Engineer: The target is a glutaredoxin domain-containing protein from Pseudomonadota.

Target sequence: MRKIFYLFALVLLFAGGCDARKENAPALADDKIYFFYYNECPYCHDAMDYMNAEYPRLKVTMVNIHNPGGYELLLKCAEKFKLGRNVGTPLFCMGDRYLMGWSEESPRQFDEYVRPYLQ

Starting minibinder sequence: PPADFSEEELARFRARVSPENWEFYEELRGQSLAMALQFLRAILIEAGFPRREVYRQVEARLAARGNRPKFNFVLRPPQ

Backbone model:
């Protein structure tokens, strides 16, 4: 007959129930288009001019990165797409796609990326 | 316009930019001059160089490098 002795170390877990609080961190919604900008950003205005002229009814969540929570939300997009330190404005975040910067080629890519959001 | 700034210009910029930002600029410069120019614009403006002149100088050099998406870097807050 084998006798098994279990030494139970009595671990007194302090139930510091300190995580009942909900974190108020912003989160990206997958079904929304986010546009990150600031007022002094000239390339942001080029992107807005195109978007407003071609898609006047498109629902876009405009995020000024200088407003409270705006910078933090930008960082969520950068983390999602693993941009590291290579983060700048204008930045569109659209579900599984992003568009950073603006150039003469950007309208074609924007048109493709927003298609699922057109009703 | 020349594709890069002169050594004299770069020395003047380096004197006013933080060592951390200058190190990242040099890292980018080894990878992509277009990326480096866009980062340089951000750190020169932060260092107090005139915004209009910095934009003019950088835009001229970016135009010489063809059509790439242009953006303004968002700098990390200092520690």
């Amino acid at each position: 007959m084998r006798k098994i002795f279990y030494l139970f170390a009595l671990v007194l877990l302090f139930a510091g129930g300190c995580d009942a609080r909900k974190e108020n961190a912003p989160a990206l919604a997958d079904d929304k288009i986010y546009f990150f900008y600031y007022n002094e950003c000239p390339y942001c205005h080029d992107a807005m001019d195109y978007m407003n002229a071609e898609y006047p009814r498109l629902k876009v969540t405009m995020v000024n990165i200088h407003n409270p929570g705006g910078y933090e939300l930008l960082l969520k997009c950068a983390e999602k797409f693993k941009l590291g330190r290579n983060v700048g404005t204008p930045l569109f975040c659209m579900g599984d796609r992003y568009l950073m910067g603006w150039s003469e080629e950007s309208p074609r890519q924007f048109d493709e990326y927003v298609r699922p959001y057109l009703q | 316009p020349p594709a890069d700034f002169s050594e004299e210009e770069l020395a003047r910029f380096r004197a006013r930019v933080s060592p951390e930002n200058w190190e990242f600029y040099e890292e980018l410069r080894g990878q992509s001059l277009a990326m480096a120019l866009q980062f340089l614009r951000a750190i020169l403006i932060e260092a107090g160089f005139p915004r209009r002149e910095v934009y003019r100088q950088v835009e001229a050099r970016l135009a010489a490098r063809g059509n790439r998406p242009k953006f303004n870097f968002v700098l990390r807050p200092p520690q």

Analyst: All structures and binding changes here are computed predictions, not observations.

Engineer: Would the binder mutant Phe24 to His bind better or worse than the starting design?

Analyst: Better, by prediction, so it becomes the template. Both rings lie against target Arg85 from the binder's second helix, but histidine adds a hydrogen bond to target Asn86, and binder Asn21 gains one to Arg85. A polar ring probably suits this polar loop.

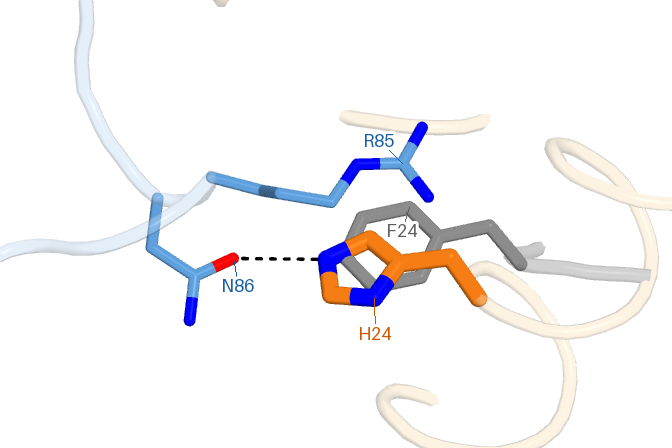
Binder Phe24 to His beside target Arg85 and Asn86, with the old side chain gray, the new one orange and target residues blue. Only one of the repeated predictions is pictured each time, with dashes for its possible hydrogen bonds; some don't hold up in repeat predictions, and the text doesn't count them.

Engineer: I need a binder at least as good as the template. Does combining Arg41 to Trp, Lys70 to His and Phe71 to Pro clear that bar?

Analyst: No, it is predicted to fall far short. In the template, Arg41 hydrogen-bonds to target Tyr43, Lys70 pairs backbones with target Trp102, and Phe71 covers target Gly88, Met100 and Gly101. The mutant cannot be placed reliably, so its contacts are unknown, and no single mutation takes the blame.

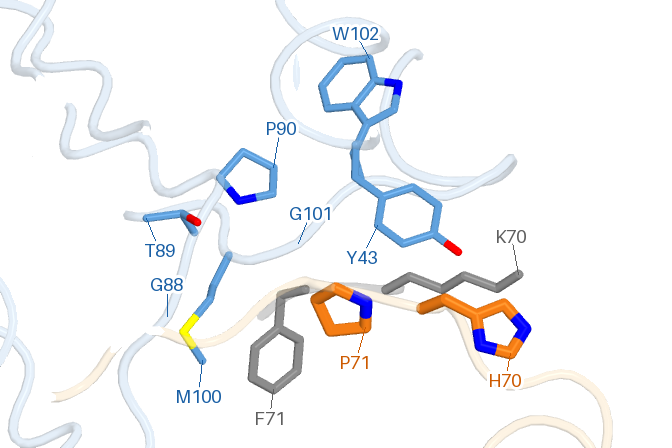
Binder Lys70 to His and Phe71 to Pro, with target Tyr43, Met100 and Trp102.

Engineer: Does Arg68 to Val strengthen or weaken the complex?

Analyst: It greatly strengthens the modelled complex and is carried forward. Either side chain at this loop position only grazes target Trp102 and Ser103. Binder Glu59 settles against target Tyr43 while binder Asn72 leaves target Tyr38, but these shifts don't explain so large a gain.

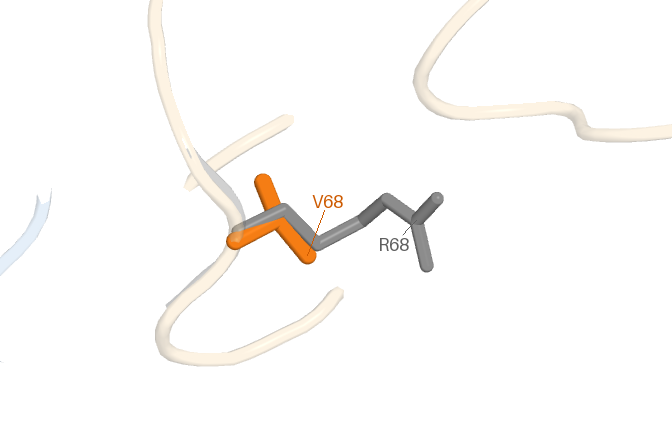
Binder Arg68 to Val, with no target residue near enough to draw.

Engineer: What's the likely effect of Lys70 to Phe?

Analyst: A large loss in predicted binding. This loop residue keeps its contact with target Tyr43 and its backbone bond to target Trp102, although binder Glu59 stops resting against Tyr43. A rigid ring may fit here less well than flexible lysine.

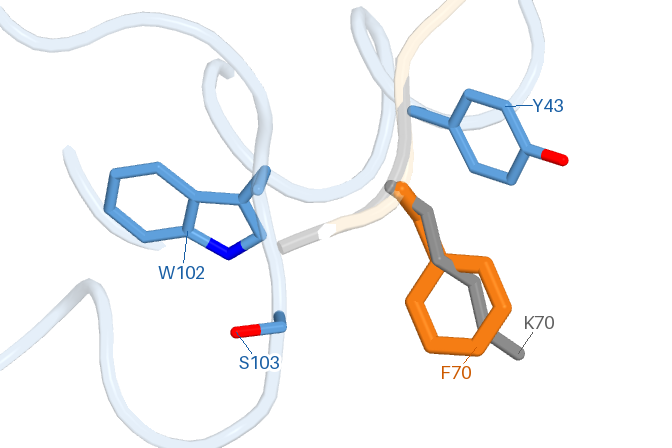
Binder Lys70 to Phe, with target Tyr43, Trp102 and Ser103.

Engineer: Is the combination of His24 to Arg, Phe71 to Met and Asn72 to Asp deleterious?

Analyst: No, it is computed to be neutral, and the template stays. Arg24 hydrogen-bonds to target Asn86 and the backbone of target Arg85, but brings two positive charges together. Met71 still touches target Gly88 and Met100, and Asp72 adds a hydrogen bond to target Tyr38. Gains and costs may cancel.

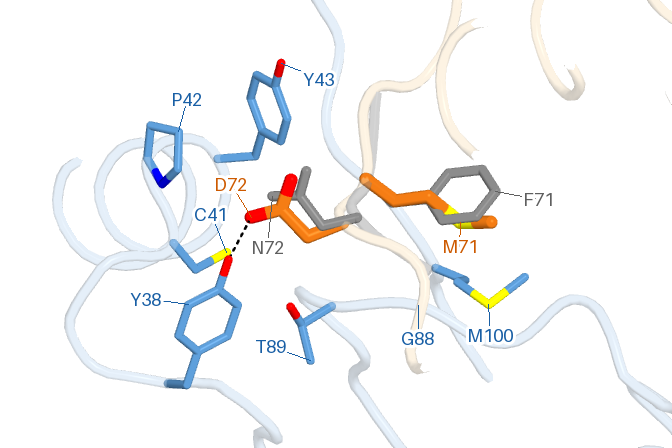
Binder Asn72 to Asp and Phe71 to Met, with target Tyr38, Tyr43, Gly88 and Met100.

Engineer: Characterise the outcome of Glu59 to Val, Asn67 to Ser and Arg76 to Met together.

Analyst: Severely impaired binding is predicted. Met76 gains contacts with target Leu75, Arg85 and Val87, but Val59, in the fourth helix, cannot keep glutamate's hydrogen bond to target Tyr43. Binder Arg41 also lets go of that tyrosine, and position 67 loses its light contacts. Releasing Tyr43 is a plausible cause, though not an isolated one.

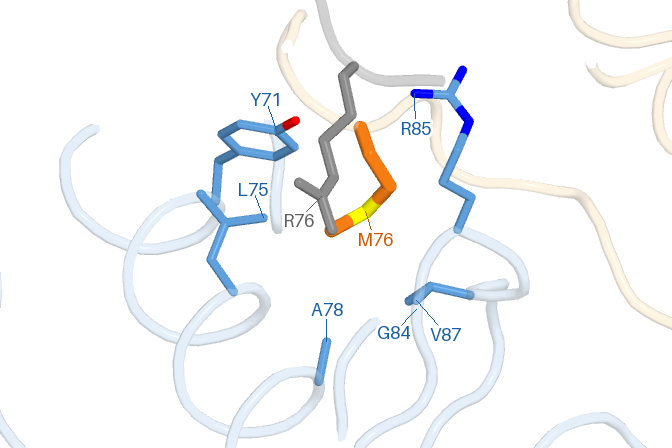
Binder Arg76 to Met, with target Leu75, Arg85 and Val87.

Engineer: Would the Arg76 to Tyr mutant bind better or worse than the template?

Analyst: Neither; predicted binding is about the same, so arginine stays. Both side chains only brush target Tyr71 and Arg85, and neighbouring loop contacts reshuffle. This position seems to contribute little.

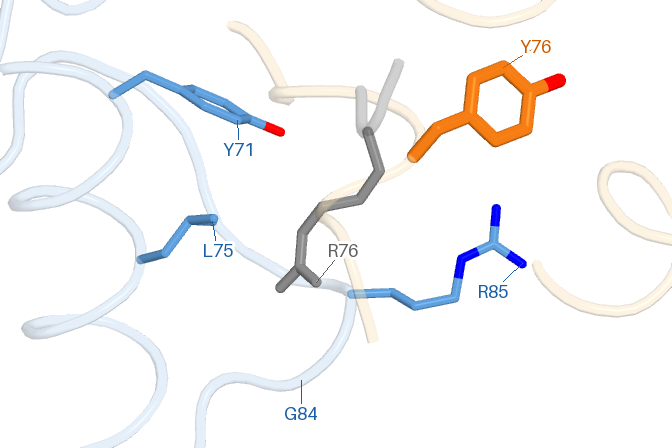
Binder Arg76 to Tyr, with target Tyr71, Leu75 and Arg85.

Engineer: Does a mutant with Leu28 to Asp, Phe71 to Val and Val74 to Gly at least match the template?

Analyst: No, the prediction puts it far below. Asp28 gains a hydrogen bond to target Asn86, and Val71 still reaches target Gly88 and Met100. Gly74, however, gives up valine's contacts with target Ile65, Tyr71, Leu74 and Gly88, plus its backbone bond to target Val87. Vacating that hydrophobic patch probably hurts, though the other mutations may contribute.

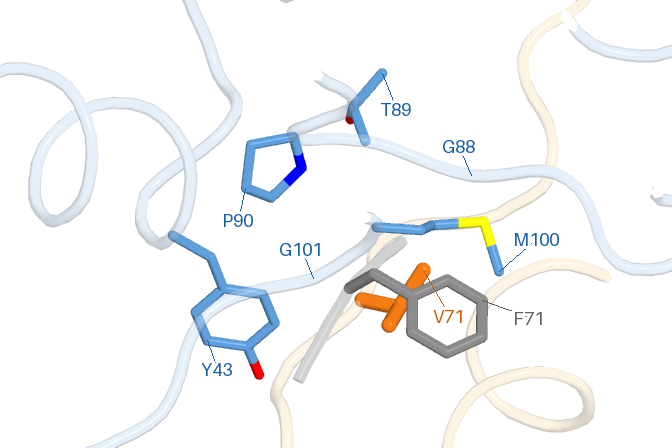
Binder Phe71 to Val, with target Gly88, Met100 and Gly101.

Engineer: Does Val74 to Tyr strengthen or weaken the complex?

Analyst: It weakens the predicted complex. Tyrosine keeps the backbone bond and still meets target Ile65, Tyr71 and Leu74, but loses target Gly88. Binder Arg41 and Glu59 also stop leaning on target Tyr43. The patch seems to suit a compact side chain better.

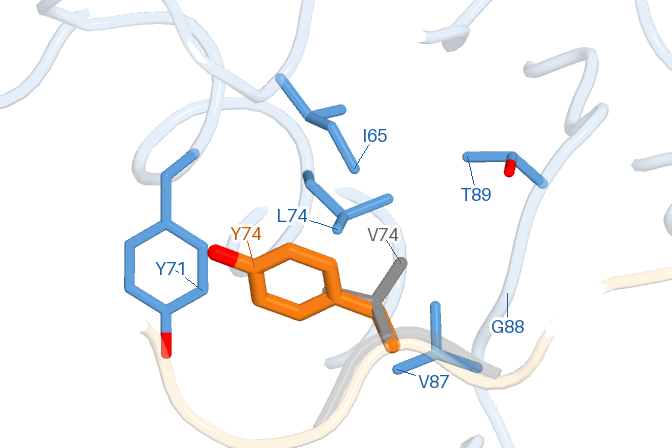
Binder Val74 to Tyr, with target Ile65, Tyr71, Leu74 and Gly88.

Engineer: What should I expect from Arg41 to Lys?

Analyst: No real change in computed binding, so the template stands. From the third helix, lysine keeps the hydrogen bond to target Tyr43 without lying against the ring as arginine does. Supplying that bond may be enough.

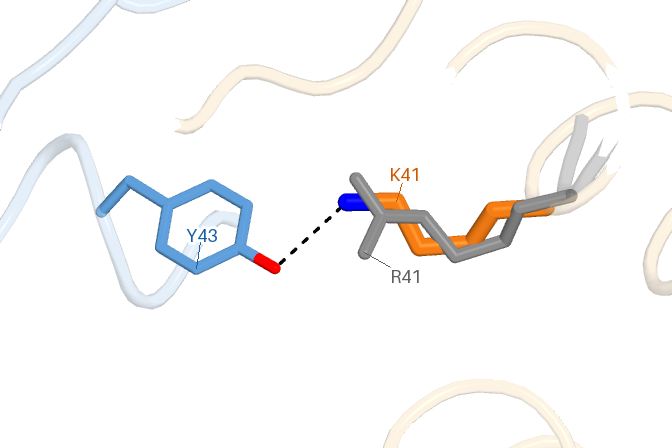
Binder Arg41 to Lys, with target Tyr43.

Engineer: Is Phe71 to Glu deleterious to binding?

Analyst: Yes, it is predicted to be highly deleterious. Phenylalanine spans target Gly88, Met100 and Gly101, whereas glutamate reaches only Met100. A carboxylate probably pays to shed water against this uncharged surface, a cost that methionine, tolerated earlier in combination, would avoid.

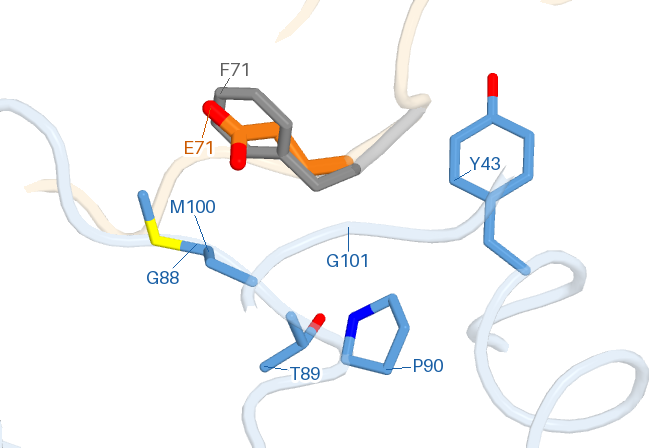
Binder Phe71 to Glu, with target Gly88, Met100 and Gly101.

Engineer: Characterise the outcome of Asn21 to Asp, Arg65 to Leu and Pro69 to Asn together.

Analyst: Improved binding is predicted, and this mutant becomes the template. Asp21 turns a hydrogen bond with target Arg85 into a salt bridge. Asn69 keeps proline's contact with target Gly101 and adds hydrogen bonds to the backbone of target Met100 and Trp102. Binder position 65 has no lasting contact either way. The new polar links plausibly help, but their shares can't be separated.

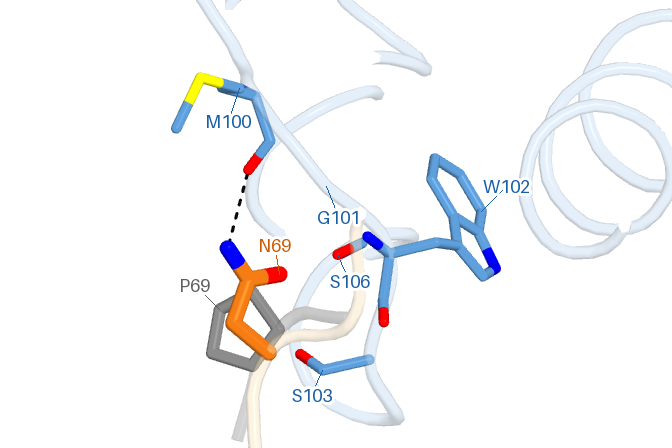
Binder Pro69 to Asn, with target Met100, Gly101 and Trp102.

Engineer: Would the Asn72 to Phe mutant bind better or worse than this template?

Analyst: About the same in the model, so it isn't kept. The ring trades target Tyr38 for Cys41 and Pro42, while retaining target Tyr43 and the backbone bond to target Thr89. Asparagine, aspartate and phenylalanine all make that bond, which may explain the tolerance.

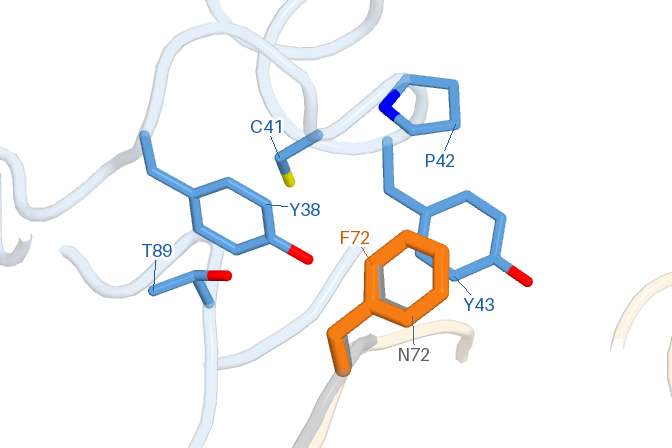
Binder Asn72 to Phe, with target Tyr38, Cys41, Pro42 and Tyr43.

Engineer: Is the Tyr55 to Glu mutant at least as good as the template?

Analyst: Yes, it is expected to match the template, though it doesn't replace it. Tyr55, in the fourth helix, only skims target Tyr38, Pro42 and Tyr43, and glutamate makes no stable contact. There is apparently little to lose.

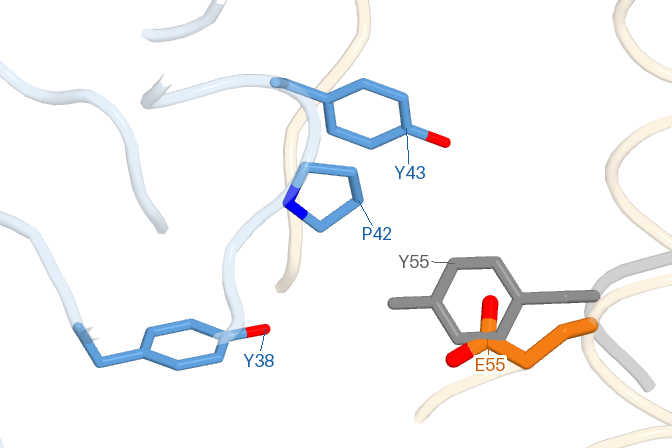
Binder Tyr55 to Glu, with target Tyr38, Pro42 and Tyr43.

Engineer: Does Phe39 to Asp strengthen or weaken the complex?

Analyst: It sharply weakens the modelled complex. Phe39, in the third helix, hardly reaches target Arg85. Aspartate loses even that, the binder shifts on the target, and binder Pro78 leaves target His66. Direct contacts explain little, so the ring may instead support the binder's own fold.

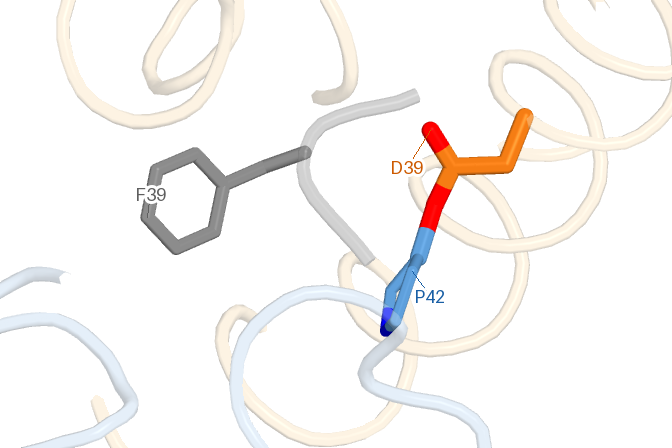
Binder Phe39 to Asp, with target Pro42 and the old binder overlaid on the new pose.

Engineer: What's the likely effect of combining Tyr55 to Asp, Asn67 to Gly and Asn69 to Pro?

Analyst: A large drop in predicted binding. Gly67 loses the hydrogen bond to the backbone of target Glu104, Pro69 loses those to target Met100 and Trp102, and Asp55 gives up tyrosine's faint contacts. Binder Asp21 also loses its salt bridge. The missing polar links probably matter, but no mutation is isolated.

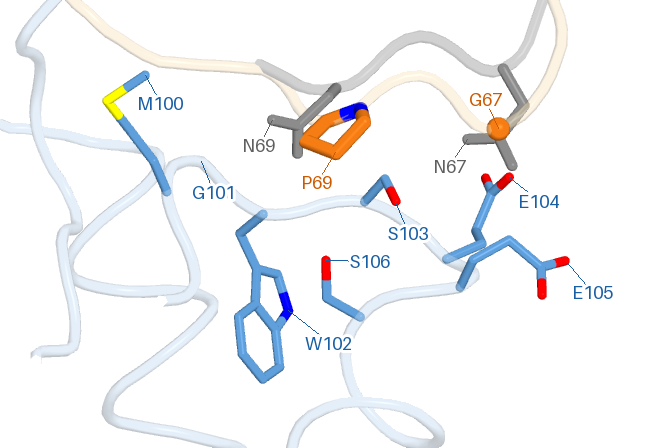
Binder Asn69 to Pro and Asn67 to Gly, with target Met100, Trp102 and Glu104.

Engineer: Which design is best overall?

Analyst: The template carrying Asn21 to Asp, Phe24 to His, Arg65 to Leu, Arg68 to Val and Pro69 to Asn. It is predicted to bind far better than the start, with a confidently modelled interface.

Final sequence: PPADFSEEELARFRARVSPEDWEHYEELRGQSLAMALQFLRAILIEAGFPRREVYRQVEARLAALGNVNKFNFVLRPPQ

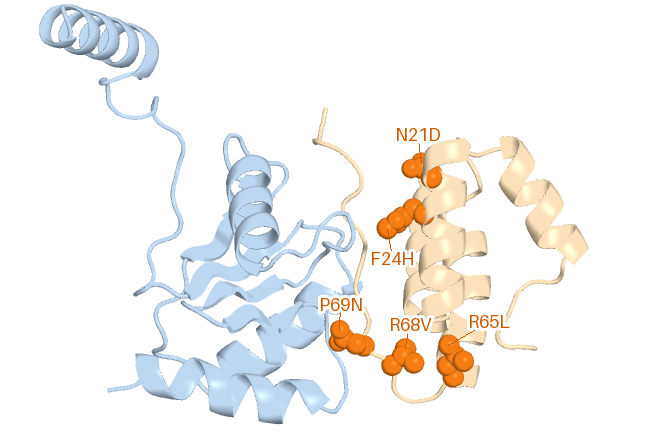
The whole final complex, with the target pale blue, the binder pale orange and side chains that differ from the start as orange spheres.

Engineer: What does this target want from a binder?

Analyst: The predictions favor a binder loop whose positions 70, 72 and 74 pair backbones with target Trp102, Thr89 and Val87. Along it, they prefer lysine at 70, a sizeable hydrophobic residue at 71 against target Met100, and compact valine at 74. Valine also beats arginine at 68, for unclear reasons.

Around that loop, they favor polar partners, though mostly on evidence from combined mutations: Asp21 and His24 for target Arg85 and Asn86, Glu59 and arginine or lysine at 41 for target Tyr43, and asparagines at 67 and 69 for the target's backbone. Binder positions 55, 72 and 76 tolerate the single mutations tried. The predictions argue against phenylalanine at 70, a bulky ring or probably glycine at 74, and an acidic residue in place of binder Phe71 or Phe39.